Q: The target is UPF0235 protein A3F75_12855 from Betaproteobacteria: MLSWYQTGGDGVTIHVHAQPGARRTEVIGLHGDCVKLRLASPPVDGKANACLIEFLARRLGVKRSQVTITRGTGSRRKTVFVAVARLQPAVLLEQEDEQA

The starting binder is a nanobody, numbered sequentially along its chain: QVQLVESGGGLVQAGGSLRLSCAASGRTDNIKLSGWFRQAPGKEREFVAVVETSGGSTDYAHSVKGRFTISRDNAKNTVYLQMNSLKPEDTAVYYCAVLKEVPGDEDGLYWGQGTQVTVSS

The two are predicted to dock like this:
């Protein structure tokens, strides 16, 4: 069990520290027990949360409806539940194609 | 800053074994997670295995679980990947990565330059 996520029978809980206002959405490190992300979104909670959900859904290969922010919707520290068993959250560390 | 050097790649027959090493040097403080990723020709880089510095907790891609073992020597700042029962589909460039605890807006994800593994039938 890694520090920034916990697996359960019906899904995975991921602890996120999110920083909006970036040029691109990317994992940048760890912050306490959280994986630390920049978000390519305005620093407005609704838009930042949507950006986070979209990023996680795409990177984890799940539907957006399977990704729920369960705590911290108005906070940089967020708890996210992904309703997919056998998920491998470490795939979030994989590099994406970035603009050239 | 931290620098990562992979070694141990090469050509091996299917069913064989290899052991990869990734030596970290320079700024090695605050490394909390180390891992291996791989990229086959024409494909995106994919997760293989990770290990936490403290406590040694691990996770593996489903395709390698039971065949590959990740480990870390904290005294040498070196992470290893023992690859057994190798298959042609394991052919890829293998990259070492570390994830550091970082303050503020600093980048804490660092990559090595990779080592080629080729598995022939």

A: Every structure and every effect on binding here is a computed prediction, not a measurement.

Q: In the binder's CDR3, Leu109 only grazes the target's Val27, Ile28 and Leu93. What verdict would you give L109K for binding the target?

A: Favourable; predicted binding goes up. Lys109 hydrogen-bonds to the backbone of target Leu93, so a leucine that did little probably gives way to a useful polar contact. This variant becomes the template, the design on which further mutations are made.

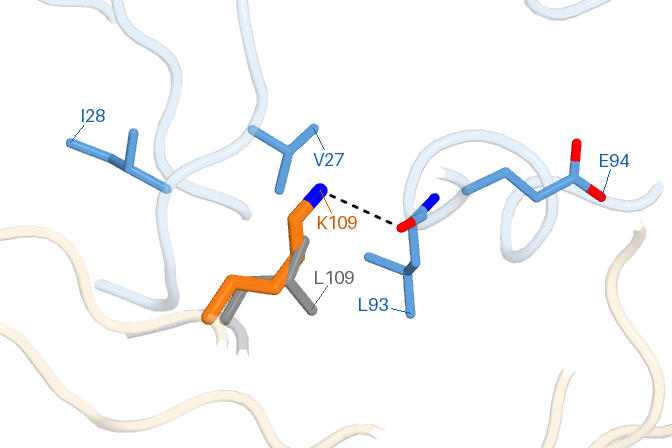
L109K, with the old side chain in gray, the new one in orange, and target Val27, Ile28, Leu93 and Glu94 in blue. The close-ups each come from a single predicted structure, whose polar contacts are dashed; only those that persist from model to model count as bonds in the text.

Q: Next door, Gly108 shares a backbone hydrogen bond with target Ile28. Relative to the template, would G108Y be expected to raise or lower binding?

A: Lower it, most likely, and by a lot. No reliable bound arrangement emerges in the prediction. Glycine may let the two backbones approach more closely than a tyrosine allows.

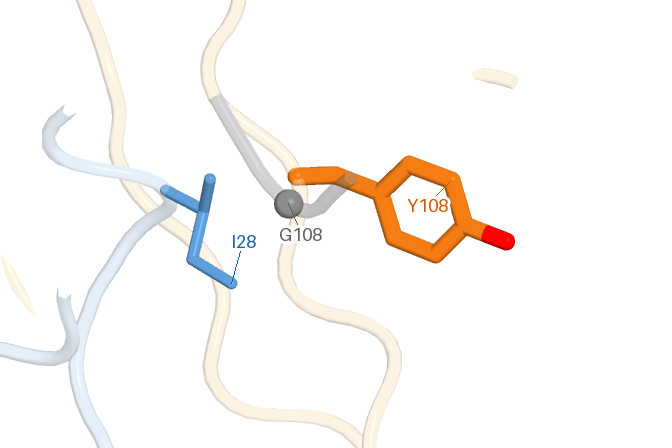
G108Y beside target Ile28.

Q: Asp59 in CDR2 hydrogen-bonds to target Tyr5. True or false: D59T makes the nanobody a weaker binder.

A: True, it is predicted to become weaker. Thr59 still bonds to Tyr5, and binder Lys109 gains a backbone bond with target Ile28, so the contacts don't explain the drop. Aspartate's charged group may simply be the better acceptor.

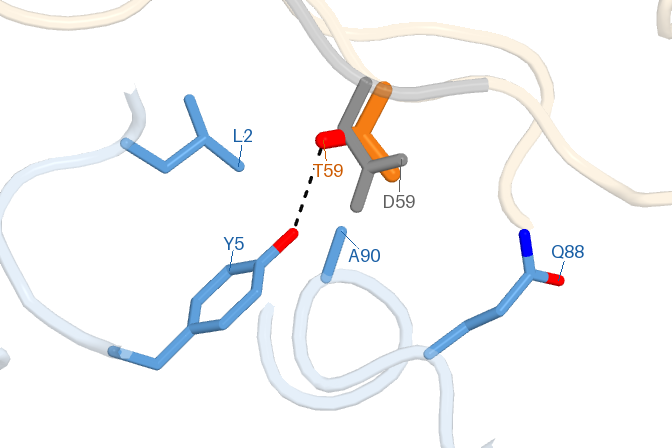
D59T with target Leu2, Tyr5, Gln88 and Ala90.

Q: Leu99 in CDR3 rests against target Gly29, Leu30 and Leu93. Does the L99F variant bind more tightly than the template does?

A: Yes, more tightly in the prediction. Phe99 concentrates its packing on target Leu93. Binder Lys109 trades its bond to that leucine for a salt bridge with target Glu26 and a hydrogen bond to the backbone of target Val27, while binder Asp107 loses its salt bridge with target Arg38. The ring may fill this nonpolar site better, though the rearrangement could also contribute. The template now carries L109K+L99F.

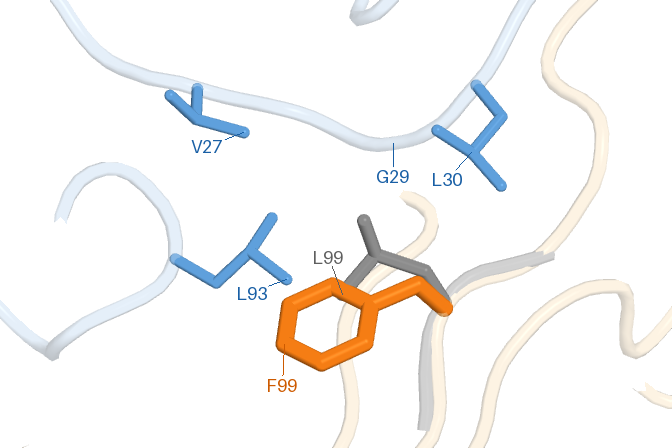
L99F among target Val27, Gly29, Leu30 and Leu93.

Q: Glu101 in CDR3 lies against target His31 and hydrogen-bonds to the backbone of target Gly32. What is your verdict on E101V?

A: Unfavourable; predicted binding falls sharply, with no dependable model of the complex. Valine is shorter and its side chain cannot hydrogen-bond, so the loop probably loses an anchor.

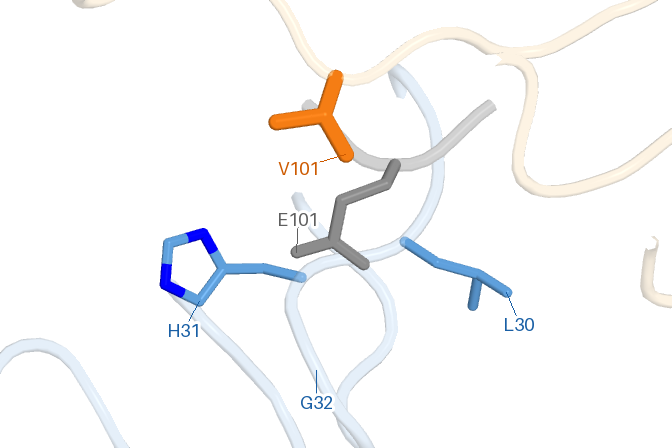
E101V near target Leu30, His31 and Gly32.

Q: The backbone of Pro103 in CDR3 hydrogen-bonds to target Lys36. Would P103Y be expected to raise or lower binding?

A: Neither; it is predicted to leave binding about the same. Tyr103 keeps the bond, presumably because it needs no particular side chain. The template retains proline.

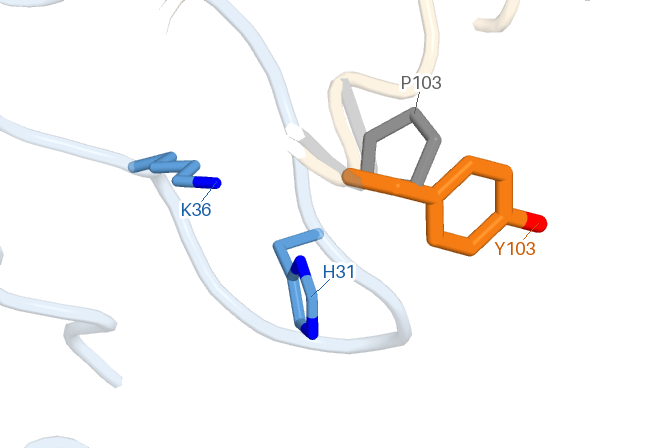
P103Y with target His31 and Lys36.

Q: Val50 in CDR2 touches target Leu2. True or false: V50K weakens binding.

A: True, predicted binding becomes much weaker, and the binder cannot be placed with confidence. The likely trouble is a long, charged side chain in nonpolar surroundings.

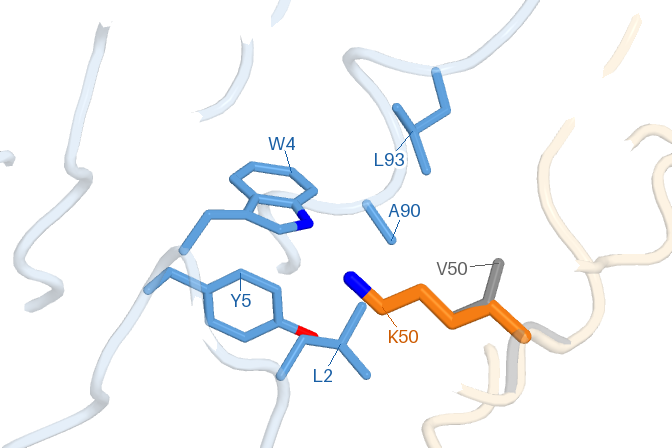
V50K laid onto the template's pose, near target Leu2, Trp4, Tyr5, Ala90 and Leu93.

Q: Binder Phe99 leans on target Leu93. Does the F99G variant bind more tightly than the template?

A: No, less tightly, as modelled. Gly99 only brushes target Leu30. Binder Leu33 picks up contacts with target Leu30 and Leu93, but binder Phe47 loses its hold on target Glu94. Removing the ring probably leaves a gap that its neighbours cannot fully make up for.

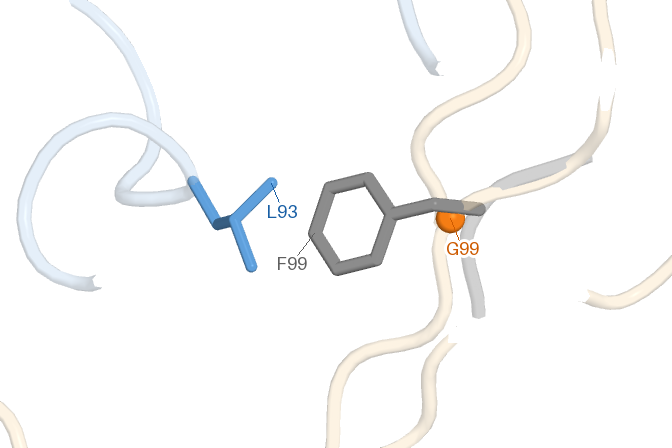
F99G beside target Leu93.

Q: With Phe99 in the template, binder Gly108 still pairs with the backbone of target Ile28. What verdict does G108Y get in this setting?

A: Unfavourable; computed binding drops steeply. Tyr108 lies against target Val27, Ile28 and Gly29, but the backbone bond is gone. In the binder's framework, Phe37 loses target Leu93, and Phe47 loses target Val91 and Glu94. The ring seems to wedge the surfaces apart.

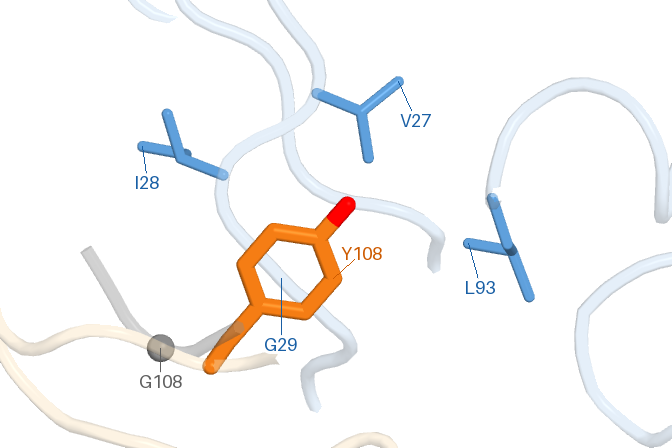
G108Y with target Val27, Ile28, Gly29 and Leu93.

Q: Back at binder Val50, which meets target Leu2, is V50F predicted to raise or lower binding?

A: Lower it, by the prediction. Phe50 contacts target Leu93 instead, and in CDR3, Val102 and Pro103 lose their backbone bonds to target His31 and Lys36, respectively. The ring is suitably nonpolar but may be large enough to shift how the binder sits.

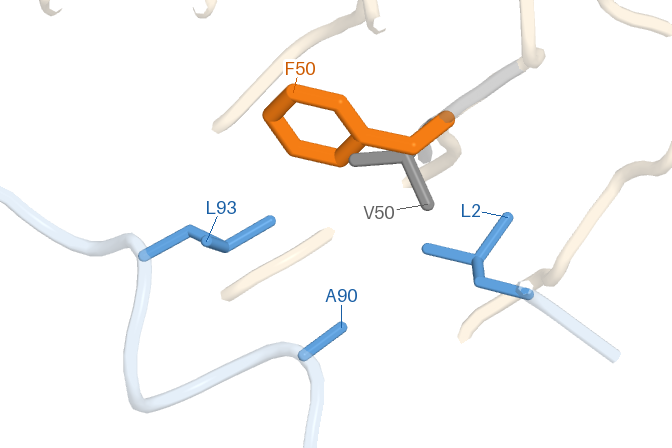
V50F among target Leu2, Ala90 and Leu93.

Q: True or false: F99R, replacing the binder's ring against target Leu93, makes a weaker binder.

A: True, far weaker by prediction. Arg99 still touches Leu93 and even hydrogen-bonds to its backbone. However, binder Leu33 loses its contact with target Leu2, and binder Thr58 and His62 lose bonds to target Met1 and Arg86. Accommodating a charge at this nonpolar site probably costs more than the new bond returns.

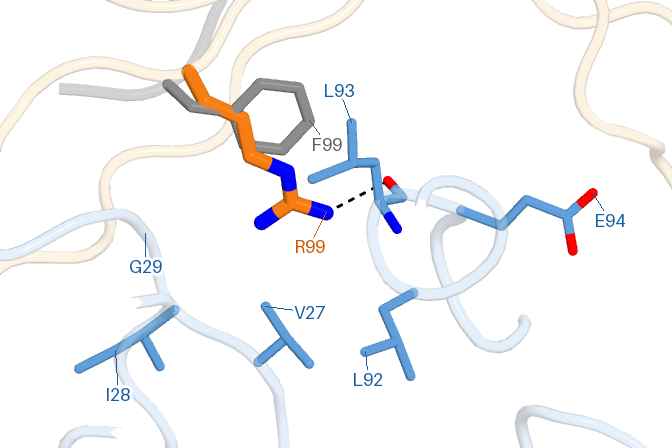
F99R with target Val27, Ile28, Gly29, Leu92, Leu93 and Glu94.

Q: Leu33 in CDR1 sits against target Leu2. Does the L33R variant bind more tightly than the template?

A: No, it is expected to bind far less tightly, and no convincing complex forms in the model. Arginine probably disrupts a leucine-to-leucine contact that offers nothing to balance its charge.

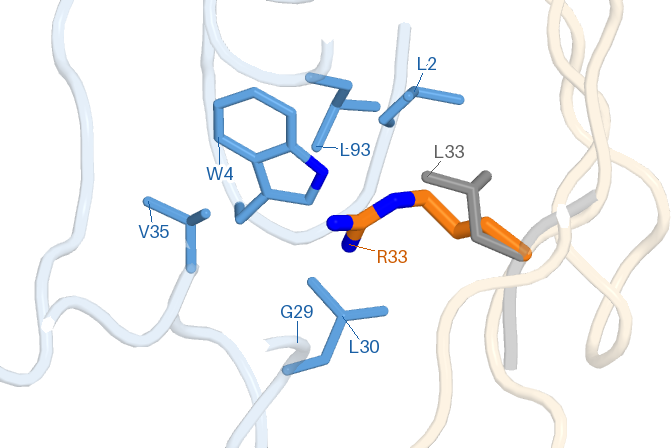
L33R laid onto the template's pose, near target Leu2, Trp4, Leu30, Val35 and Leu93.

Q: How would you judge G108R, at the binder glycine that bonds to the backbone of target Ile28?

A: Unfavourable; predicted binding goes down a long way. Arg108 loses that bond and ends up near the positive charge of target Arg38, while binder Lys109 loses its salt bridge with target Glu26. Repulsion may add to the damage, but bulk is the likely problem it shares with tyrosine.

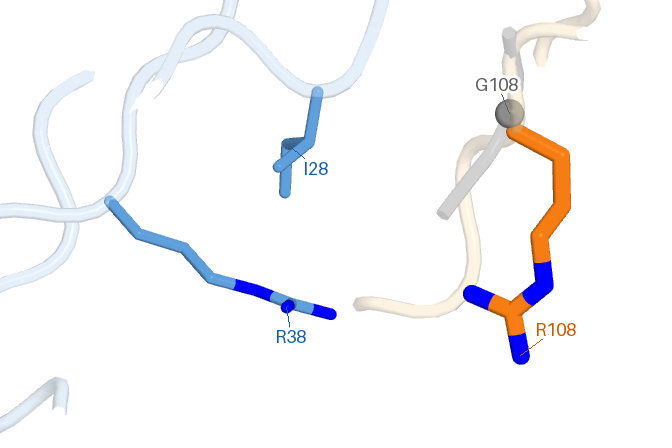
G108R near target Ile28 and Arg38.

Q: And G108F, at the same glycine opposite target Ile28: would it be expected to raise or lower binding?

A: Lower it greatly, as modelled. Like tyrosine, Phe108 settles against target Val27, Ile28 and Gly29 without the backbone bond, and binder Phe37 and Phe47 lose the same contacts. That points to size rather than tyrosine's hydroxyl.

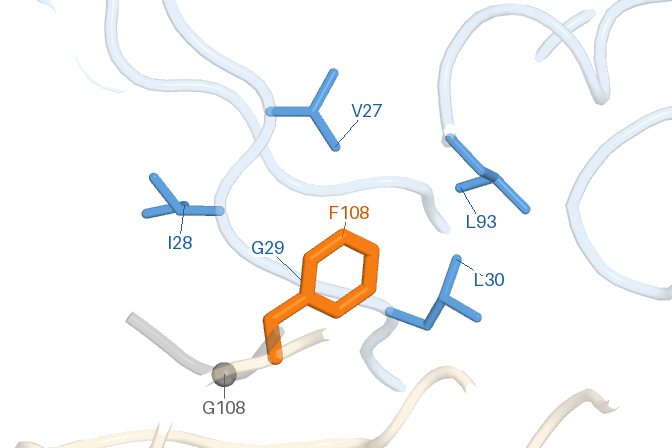
G108F with target Val27, Ile28, Gly29, Leu30 and Leu93.

Q: True or false: V50D, at the binder valine touching target Leu2, weakens binding.

A: True, computed binding is much weaker, and the binder's position is uncertain. Aspartate is close to valine in size, which suggests that burying a charge is costly here even without extra bulk.

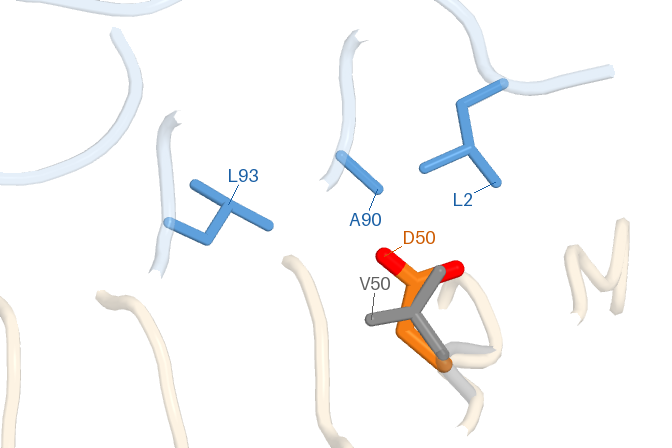
V50D laid onto the template's pose, beside target Leu2, Ala90 and Leu93.

Q: Lys100 in CDR3 pairs backbone to backbone with target Leu30. Does the K100Y variant bind more tightly than the template?

A: No, about as tightly, according to the prediction. Tyr100 keeps the pairing. Binder Asp105 gains a salt bridge with target Arg38, while binder Val102 loses a bond to target His31. Position 100 appears to work mainly through its backbone, and lysine stays in the template.

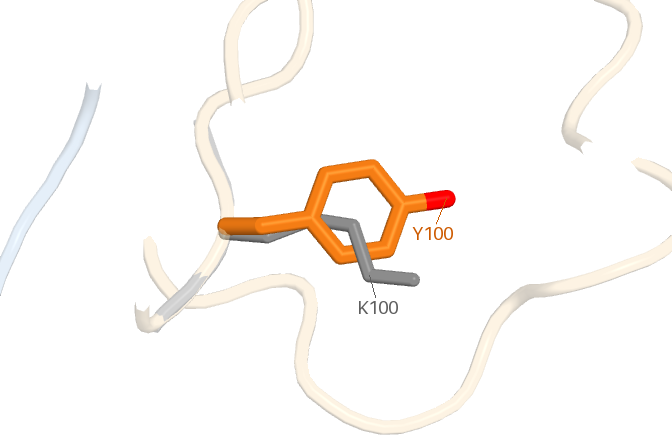
K100Y, with no target residue close enough to be drawn.

Q: What verdict would you give V50R, again replacing the binder valine next to target Leu2?

A: Unfavourable; predicted binding falls heavily, leaving no trustworthy complex to inspect. Together with lysine and aspartate, this suggests that the site tolerates neither sign of charge.

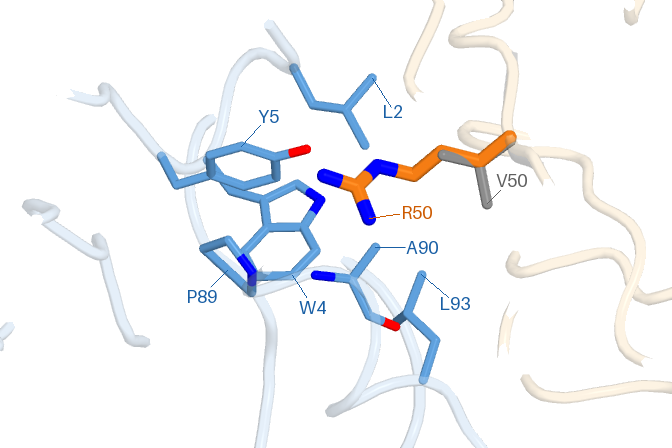
V50R laid onto the template's pose, near target Leu2, Trp4, Tyr5, Pro89, Ala90 and Leu93.

Q: Gly104 in CDR3 hydrogen-bonds through its backbone to target Lys36. Is G104Y expected to raise or lower binding?

A: It is predicted to lower it. Tyr104 keeps the bond, so the contacts offer no explanation. Perhaps the loop prefers a bend that glycine adopts more easily.

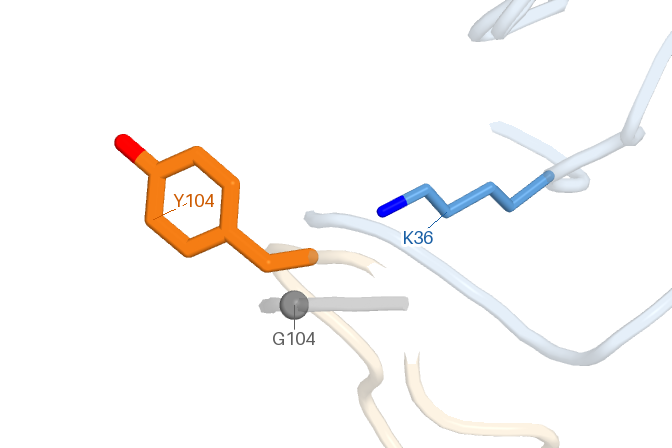
G104Y beside target Lys36.

Q: Asp107 in CDR3 sits near target Glu26, another negative charge. True or false: D107S makes a weaker binder.

A: False; its predicted binding barely shifts. Ser107 removes the like-charge pairing and touches target Ile28, so the repulsion was perhaps mild to begin with. The template keeps aspartate.

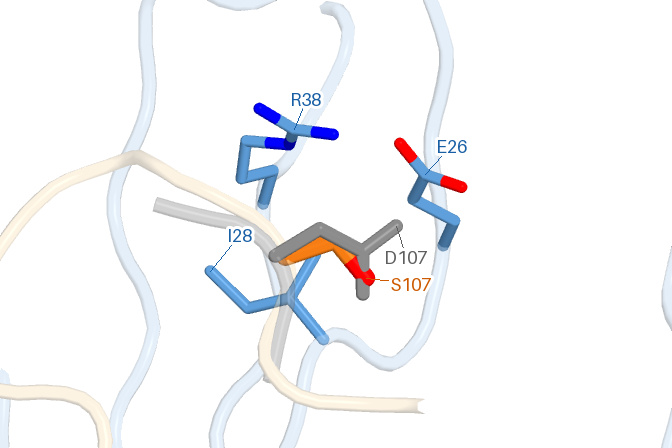
D107S with target Glu26, Ile28 and Arg38.

Q: Which design comes out best overall?

A: The L109K+L99F variant, which has a confidently modelled interface and is predicted to bind far better than the starting nanobody: QVQLVESGGGLVQAGGSLRLSCAASGRTDNIKLSGWFRQAPGKEREFVAVVETSGGSTDYAHSVKGRFTISRDNAKNTVYLQMNSLKPEDTAVYYCAVFKEVPGDEDGKYWGQGTQVTVSS

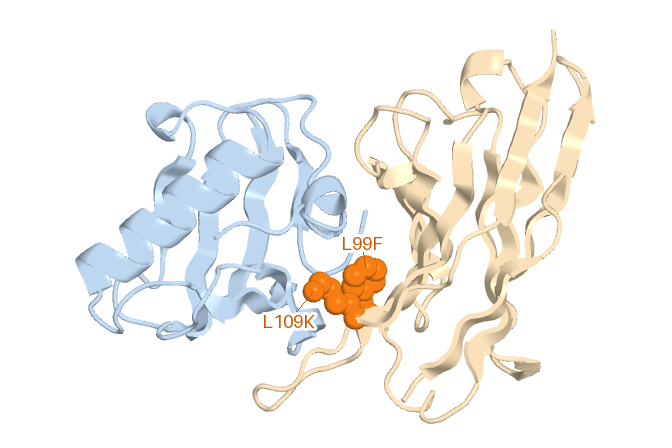
The whole final complex, with the target in pale blue, the binder in pale orange and the side chains of L109K+L99F as orange spheres.

Q: What does this target want from a binder?

A: The predictions favour a nonpolar centre against target Leu2 and Leu93. On the binder, that means leucine over arginine at 33, a compact valine at 50, and phenylalanine at 99, with framework Phe37 and Phe47 covering the target's surface from Ala90 to Glu94.

They also favour a CDR3 whose backbone can reach target Ile28, Leu30 and Lys36, with glycine at binder positions 108 and 104. Among the binder's polar side chains, they prefer Asp59 facing target Tyr5, Glu101 reaching the backbone of target Gly32, and Lys109 beside target Glu26. Binder positions 100, 103 and 107 each accept the one replacement tried, without gain.

The changes to avoid in the binder are charge at 33, 50 or 99, a bulky side chain at 50, 104 or especially 108, removal of the side chain at 99, and swapping the acids at 59 and 101 for threonine and valine. In these models, a new local contact is a poor trade when it displaces backbone bonds or packing elsewhere.